Mutating a minibinder against a Verrucomicrobiota protein

The target was a probable zinc-binding domain-containing protein from Verrucomicrobiota, and the sequence used may be one domain of it. The site consisted mostly of loops, including the N-terminus, with a little helix.

Target sequence: MDIFGNSHPKKMPQHFFFAALAIHHETAVRGNVEKQNYSVCPRHWYIDADFKCERCGQEFTWTAKEQKAWFEDYFFWVDSQPRHCAKCRGEIRRLVELRKEYDATVAAARHHGTTEQKRQIIEIVSELQQAFGQLPEKMTETKRLFEHQTRSQAEPDGAGNSHRAGQ

Starting minibinder, 74 residues: MSMREQITRIIKRIVAEFNLGKEVERLGIDIDNANRDEFIRLAEELRSHPSVSEYIKSVLEWMLWLLRNKFPDQ

Predicted complex (target, then binder):
Amino acid sequence: MDIFGNSHPKKMPQHFFFAALAIHHETAVRGNVEKQNYSVCPRHWYIDADFKCERCGQEFTWTAKEQKAWFEDYFFWVDSQPRHCAKCRGEIRRLVELRKEYDATVAAARHHGTTEQKRQIIEIVSELQQAFGQLPEKMTETKRLFEHQTRSQAEPDGAGNSHRAGQ
Amino acid sequence: MSMREQITRIIKRIVAEFNLGKEVERLGIDIDNANRDEFIRLAEELRSHPSVSEYIKSVLEWMLWLLRNKFPDQ
Repeated sequence: MDIFGNSHPKKMPQHFFFAALAIHHETAVRGNVEKQNYSVCPRHWYIDADFKCERCGQEFTWTAKEQKAWFEDYFFWVDSQPRHCAKCRGEIRRLVELRKEYDATVAAARHHGTTEQKRQIIEIVSELQQAFGQLPEKMTETKRLFEHQTRSQAEPDGAGNSHRAGQ
Repeated sequence: MSMREQITRIIKRIVAEFNLGKEVERLGIDIDNANRDEFIRLAEELRSHPSVSEYIKSVLEWMLWLLRNKFPDQ
């Protein structure tokens, strides 16, 4: 018998779930400790808890249902919590995927890349720069290089110094 | 298992997990024979230690509440 699992959450202090601004005792759901990633003490209860988003500063609620998925379905360590609200978590995930796309495609765009491939890289870097303000120098240099290269590469026939095959 | 035995077990697990045996030795407290005030002192020291995780600090805070409100006065 575990003294923490047998104590009803309505009797717990407001700050029992550290880092929370508030907890909502009426939302308590018993956790399945057999499915949790812990070493010392499992989470016997999930309770809706309010946090401040570290990115946007807005308060958000981490619900008991979300906690159950977090600790039991995704097997995250019991000493973990979301640092960001759902909106900011989605934005961060989107930016991570943009960075992965850059990493996966920039070499092809640099070596025999089409105008479309280079414009895609320019857009990715522009979006990352808008979100983070400052990027690694190589990314900003690549964007500038591709802007120069695509500025002189008009697609319509007769653009600049291009000439046609079979002519 | 009694409240004393459960508190002893959890404290020992925390000490082992975060390698805090010397901190306990410095306090001069025998965990197996600690009275209520000695358990409170142990829990407070462990809760304030920089190596202890935020989650375990919250577990120690709950343990302190139990010690102050539910533990037999011995």

All structures and binding outcomes here were computed, and none was measured. Each step mutated the best design so far, called the reference, and was compared with it.

Step 1 introduced M3F/S58E into the starting design. Binder Met3, on helix 1, had grazed target Ile3, and Ser58, on helix 4, had hydrogen-bonded to the backbone of target Phe16. The sequence containing M3F/S58E was predicted to bind more loosely and was dropped. No reliable pose emerged, so a poor fit of the longer, charged glutamate was only one possible cause.

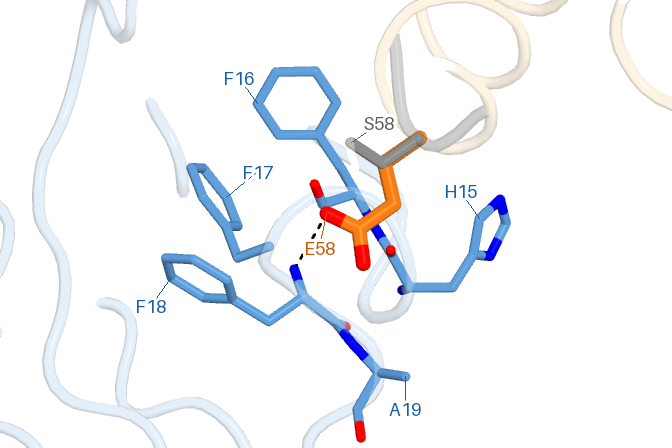
S58E, with the old side chain gray, the new one orange and target residues His15 through Ala19 blue. Throughout, dashed lines are the polar contacts of just the one model drawn; the text follows the consensus of the predictions, so the two can differ.

Step 2 made E54F/V59A on helix 4. Binder Glu54 had no lasting contact, while Val59 had rested against target Phe4 and Cys41. The predicted effect was a looser hold, and the reference stayed. The variant could not be placed with confidence, but alanine may have been too small to fill valine's hydrophobic space.

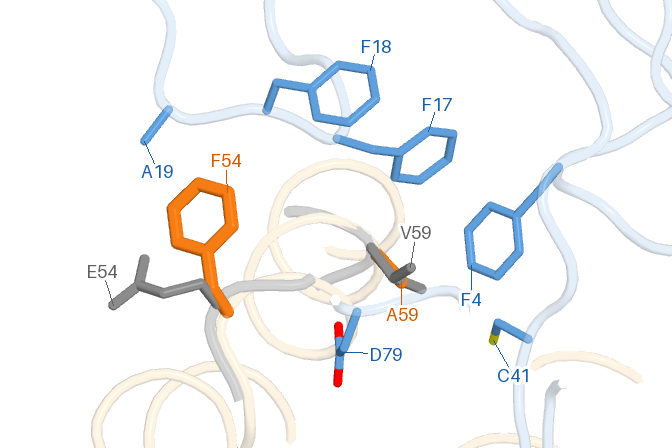
V59A and E54F with target Phe4, Phe18, Ala19 and Cys41.

Step 3 made E17R/S58G. Binder Glu17, on helix 1, had hydrogen-bonded to target Ser39 and touched Val40, and binder Ser58 had its backbone bond to target Phe16. With E17R/S58G engineered in, the target was expected to find the binder a tighter partner, and this became the reference. Arg17 lay against target Val40 and Trp77 and formed a salt bridge with Asp79. Gly58 only brushed target Phe16, and binder Tyr55 lost its packing against target Cys41. Exchanging a negative charge for a positive one near Asp79 plausibly helped, although neither mutation was tested alone.

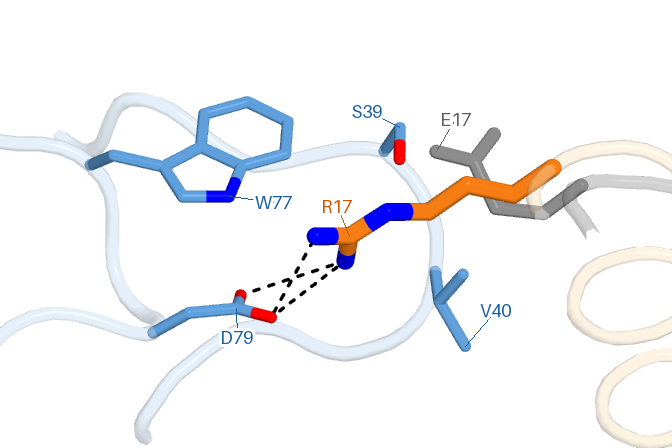
E17R with target Ser39, Val40, Trp77 and Asp79.

Step 4 made Q6T/V59W. Binder Gln6, on helix 1, had touched target Asp2 and Ile3 and hydrogen-bonded to the latter's backbone. Binder Val59 had sat among target Phe4, Phe17 and Cys41. After Q6T/V59W, the binder was predicted to bind far more loosely, and the pair was discarded. Thr6 touched target Ile3 and Phe4 without the hydrogen bond, and Trp59 met target Phe4, Phe16 and Cys41. The lost bond, crowding by the large indole, or both could have been responsible.

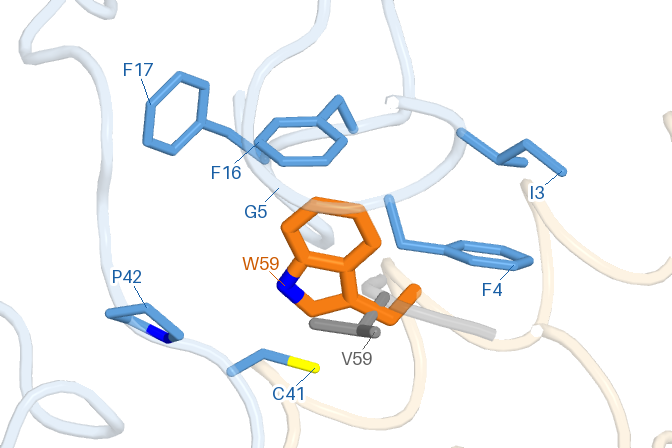
V59W with target Phe4, Phe16, Phe17 and Cys41.

Step 5 made R17S/M63E. Binder Arg17 had held the salt bridge to target Asp79, and Met63, on helix 4, had lightly touched target Phe4. The model suggested that R17S/M63E greatly hindered recognition of the target, so the reference stood. Without a trustworthy pose, the reasons were conjectural: serine could not form the bridge, and glutamate would have put a charge beside a hydrophobic ring.

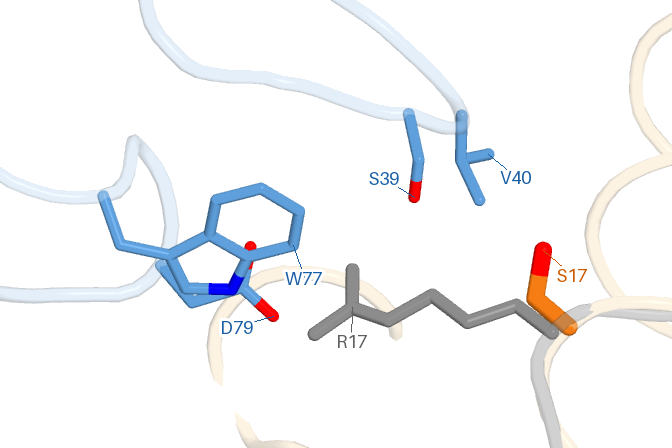
R17S laid onto the reference pose, with target Ser39, Val40, Trp77 and Asp79.

Step 6 made R17Y/E61D. Binder Arg17 had reached target Val40, Trp77 and Asp79, whereas Glu61, on helix 4, had no consistent partner. The sequence containing R17Y/E61D bound more loosely in the prediction and was set aside. Tyr17 lay against target Ser39, Val40 and Trp77, and Asp61 touched target His15. Aromatic packing apparently did not make up for the missing salt bridge, though E61D may have contributed.

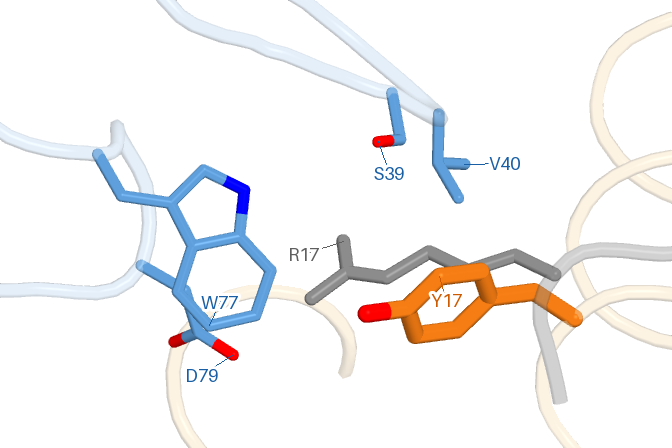
R17Y with target Ser39, Val40, Trp77 and Asp79.

Step 7 made I14L/G58Q. Binder Ile14, on helix 1, had leaned on target Val40, and Gly58 had skimmed target Phe16. The computed effect was a much looser hold, and neither mutation was kept. Leu14 still met target Val40, and Gln58 reached target Phe18, but binder Ile56, Val59 and Trp62 lost target Val40, Phe17 and Ser7, respectively. A longer side chain at 58, or altered branching at 14, may have shifted helix 4.

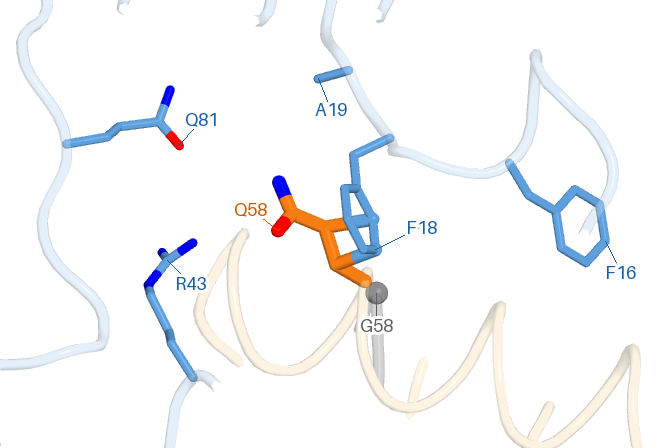
G58Q with target Phe16, Phe18, Ala19 and Arg43.

Step 8 made Q6E/W62F. Binder Gln6 had engaged target Asp2 and Ile3, and Trp62, on helix 4, had spread across target Phe4, Ser7, Met12, Pro13 and Phe16. The target was expected to find this binder an essentially unchanged partner, and the reference stayed. Glu6 hydrogen-bonded to the backbone of target Asp2, close to that residue's like charge. Phe62 retained target Phe4, Met12 and Phe16, suggesting that a smaller aromatic ring could suffice.

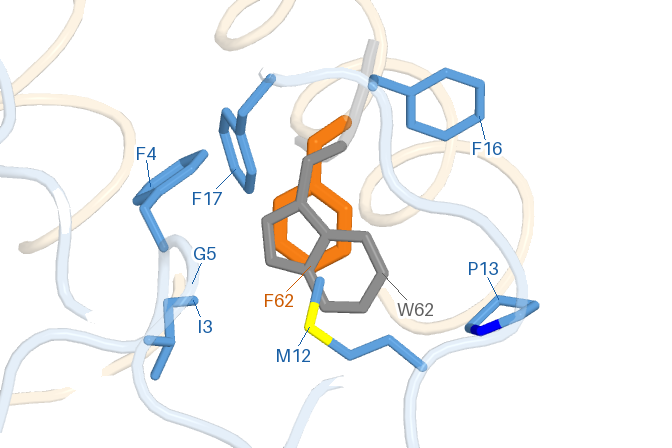
W62F with target Phe4, Met12, Pro13 and Phe16.

Step 9 made E54L/E61V. Binder Glu54 had just reached target Ala19, and Glu61 had no stable contact. After E54L/E61V, the binder was predicted to bind about as before, and the pair was not adopted. Leu54 remained at the edge of target Ala19, and Val61 touched target His15. Binder Trp62 gained a hydrogen bond to the target Ile3 backbone, while Val59 lost target Phe17. Both mutated positions seemed peripheral, with little to gain from hydrophobicity.

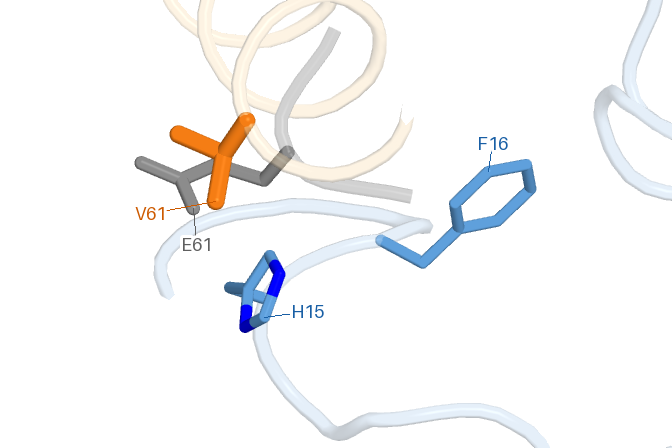
E61V with target His15 and Phe16.

Step 10 made Y55Q/W62V on helix 4. Binder Tyr55 had nestled among target Phe17, Arg43, Val78 and Asp79, hydrogen-bonding to the backbones of Cys41 and Pro42. Binder Trp62 had covered the patch around target Phe4 and Phe16. The model suggested that Y55Q/W62V severely hindered recognition, and the pair was dropped. Gln55 kept only the bond to target Cys41 and contact with Arg43 and Asp79, while Val62 reached only target Pro13 and Phe16. Removing both rings probably left the interface underfilled, but their shares could not be separated.

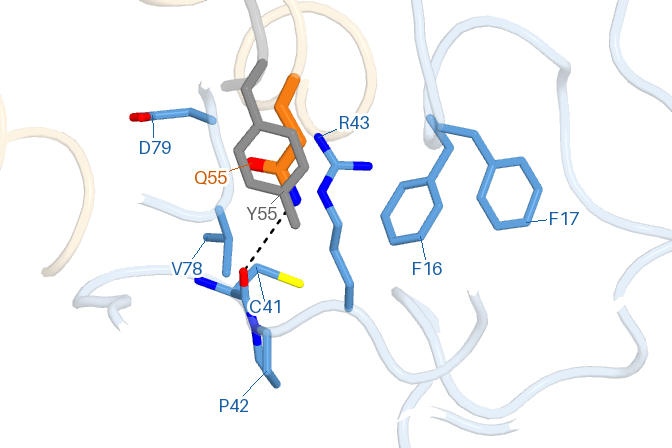
Y55Q with target Cys41, Pro42, Arg43, Val78 and Asp79.

Step 11 made Y55E/E61L. Binder Tyr55 had spanned the target loops carrying Cys41 and Val78, while Glu61 had no regular partner. The sequence containing Y55E/E61L was predicted to bind far more loosely and was rejected. Glu55 formed a salt bridge with target Arg43 and touched Phe18 and Asp79, but the backbone bonds were gone. Leu61 met target His15. A charge pair seemed a poor substitute for tyrosine's combined packing and hydrogen bonding.

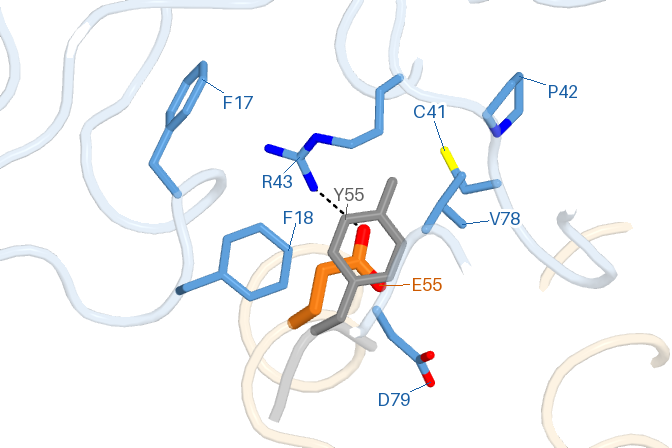
Y55E with target Phe18, Cys41, Pro42, Arg43 and Asp79.

Step 12 made M3Y/V59I. Binder Met3 had rested on target Ile3, and Val59 on target Phe4, Phe17 and Cys41. The modelled hold was neither clearly tighter nor looser, and the reference stayed. Tyr3 kept target Ile3, and Ile59 touched target Phe4, Phe16 and Cys41. Taken with the alanine and tryptophan variants, this suggested that position 59 suited a medium-sized, branched hydrophobic residue.

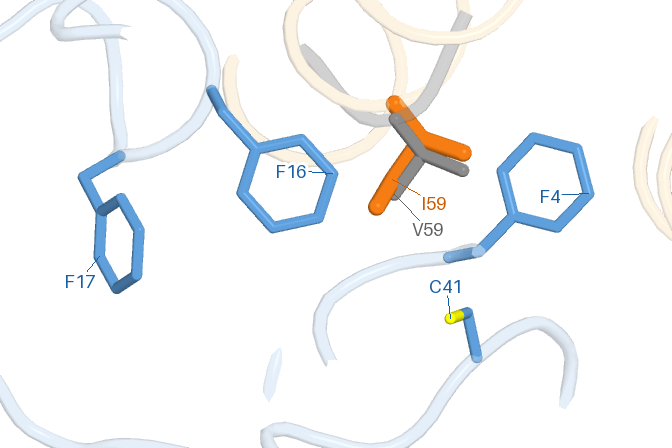
V59I with target Phe4, Phe16, Phe17 and Cys41.

Step 13 made E61L/M63F. Binder Glu61 had no persistent contact, and Met63 had a glancing one with target Phe4. With E61L/M63F built in, the target was expected to find the binder a looser partner, and the pair was dropped. Leu61 grazed target His15, and Phe63 settled against target Phe4. These contacts did not explain the loss.

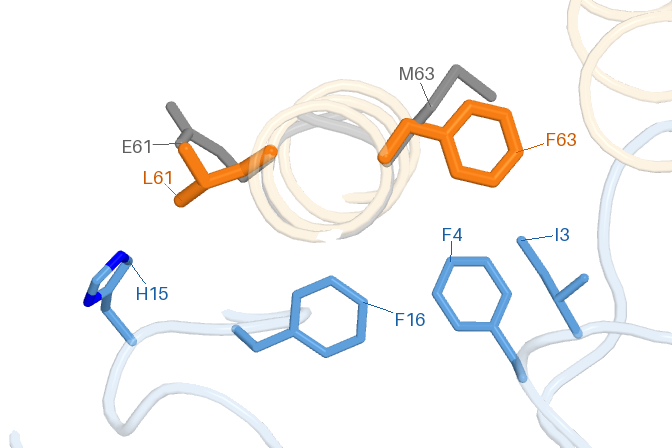
E61L and M63F with target Ile3, Phe4, His15 and Phe16.

Step 14 made E54R/Y55D. Binder Glu54 had brushed target Ala19, and Tyr55 had bonded to the target backbone at Cys41 and Pro42. After E54R/Y55D, the binder was predicted to bind much more loosely, and the reference stood. No dependable pose was obtained. Loss of tyrosine was again a likely cause, and aspartate might also have been repelled by target Asp79.

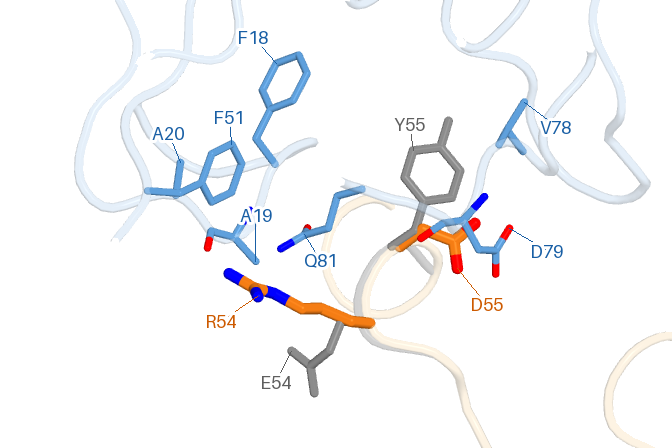
Y55D and E54R laid onto the reference pose, with target Phe18, Ala19, Val78 and Asp79.

Step 15 made W62H/K70I on helix 4. Binder Trp62 had contacted target Phe4, Ser7, Met12, Pro13 and Phe16, while Lys70 had no sustained contact. The model suggested that W62H/K70I greatly enhanced recognition, and this became the reference. His62 lay against target Phe4, His15 and Phe16, hydrogen-bonding to His15 and the Ile3 backbone. Binder Ile7 gained target Phe4, and Tyr55 gained packing against target Phe18 and Cys41, while binder Gln6 and Val59 lost target Asp2 and Phe17, respectively. A compact ring able to both pack and hydrogen-bond plausibly suited this patch. Ile70 did not engage the target, but an indirect contribution could not be excluded.

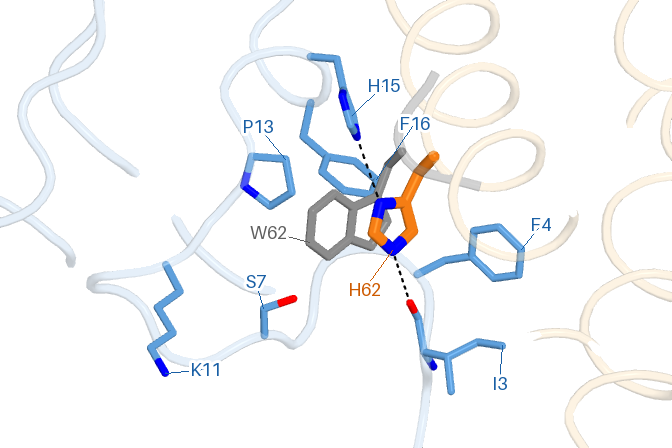
W62H with target Ile3, Phe4, His15 and Phe16.

The best design carried E17R/S58G/W62H/K70I. It was predicted to bind far more tightly than the start, with a confidently modelled interface.

Final sequence: MSMREQITRIIKRIVARFNLGKEVERLGIDIDNANRDEFIRLAEELRSHPSVSEYIKGVLEHMLWLLRNIFPDQ

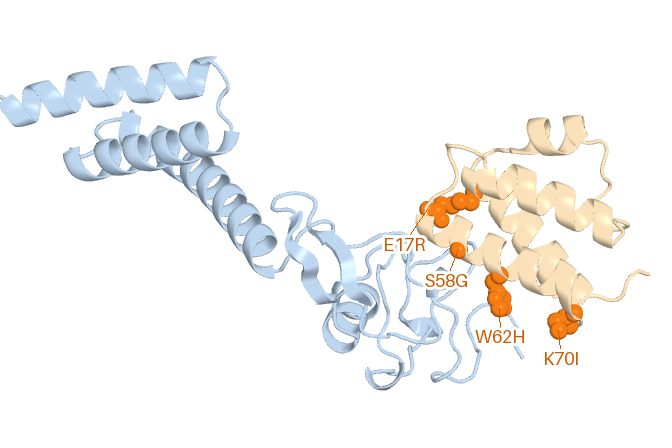
The whole final complex, with the target pale blue, the binder pale orange and side chains that differ from the start as orange spheres.

The predictions favored a binder whose helices 1 and 4 covered target Ile3, Phe4, Phe16 and Val40 with hydrophobic side chains while hydrogen-bonding to exposed loop backbone. On the binder, they favored tyrosine at 55 for packing and backbone bonds, arginine at 17 facing target Asp79, and valine or isoleucine at 59. A ring was preferred at 62, with histidine in the best design, and a small residue at 58. They disfavored designs with glutamine or an acid at 55, serine or tyrosine at 17, alanine or tryptophan at 59, valine at 62, longer side chains at 58, or glutamate or phenylalanine at 63. Because mutations always came in pairs, each single-position preference remained an inference.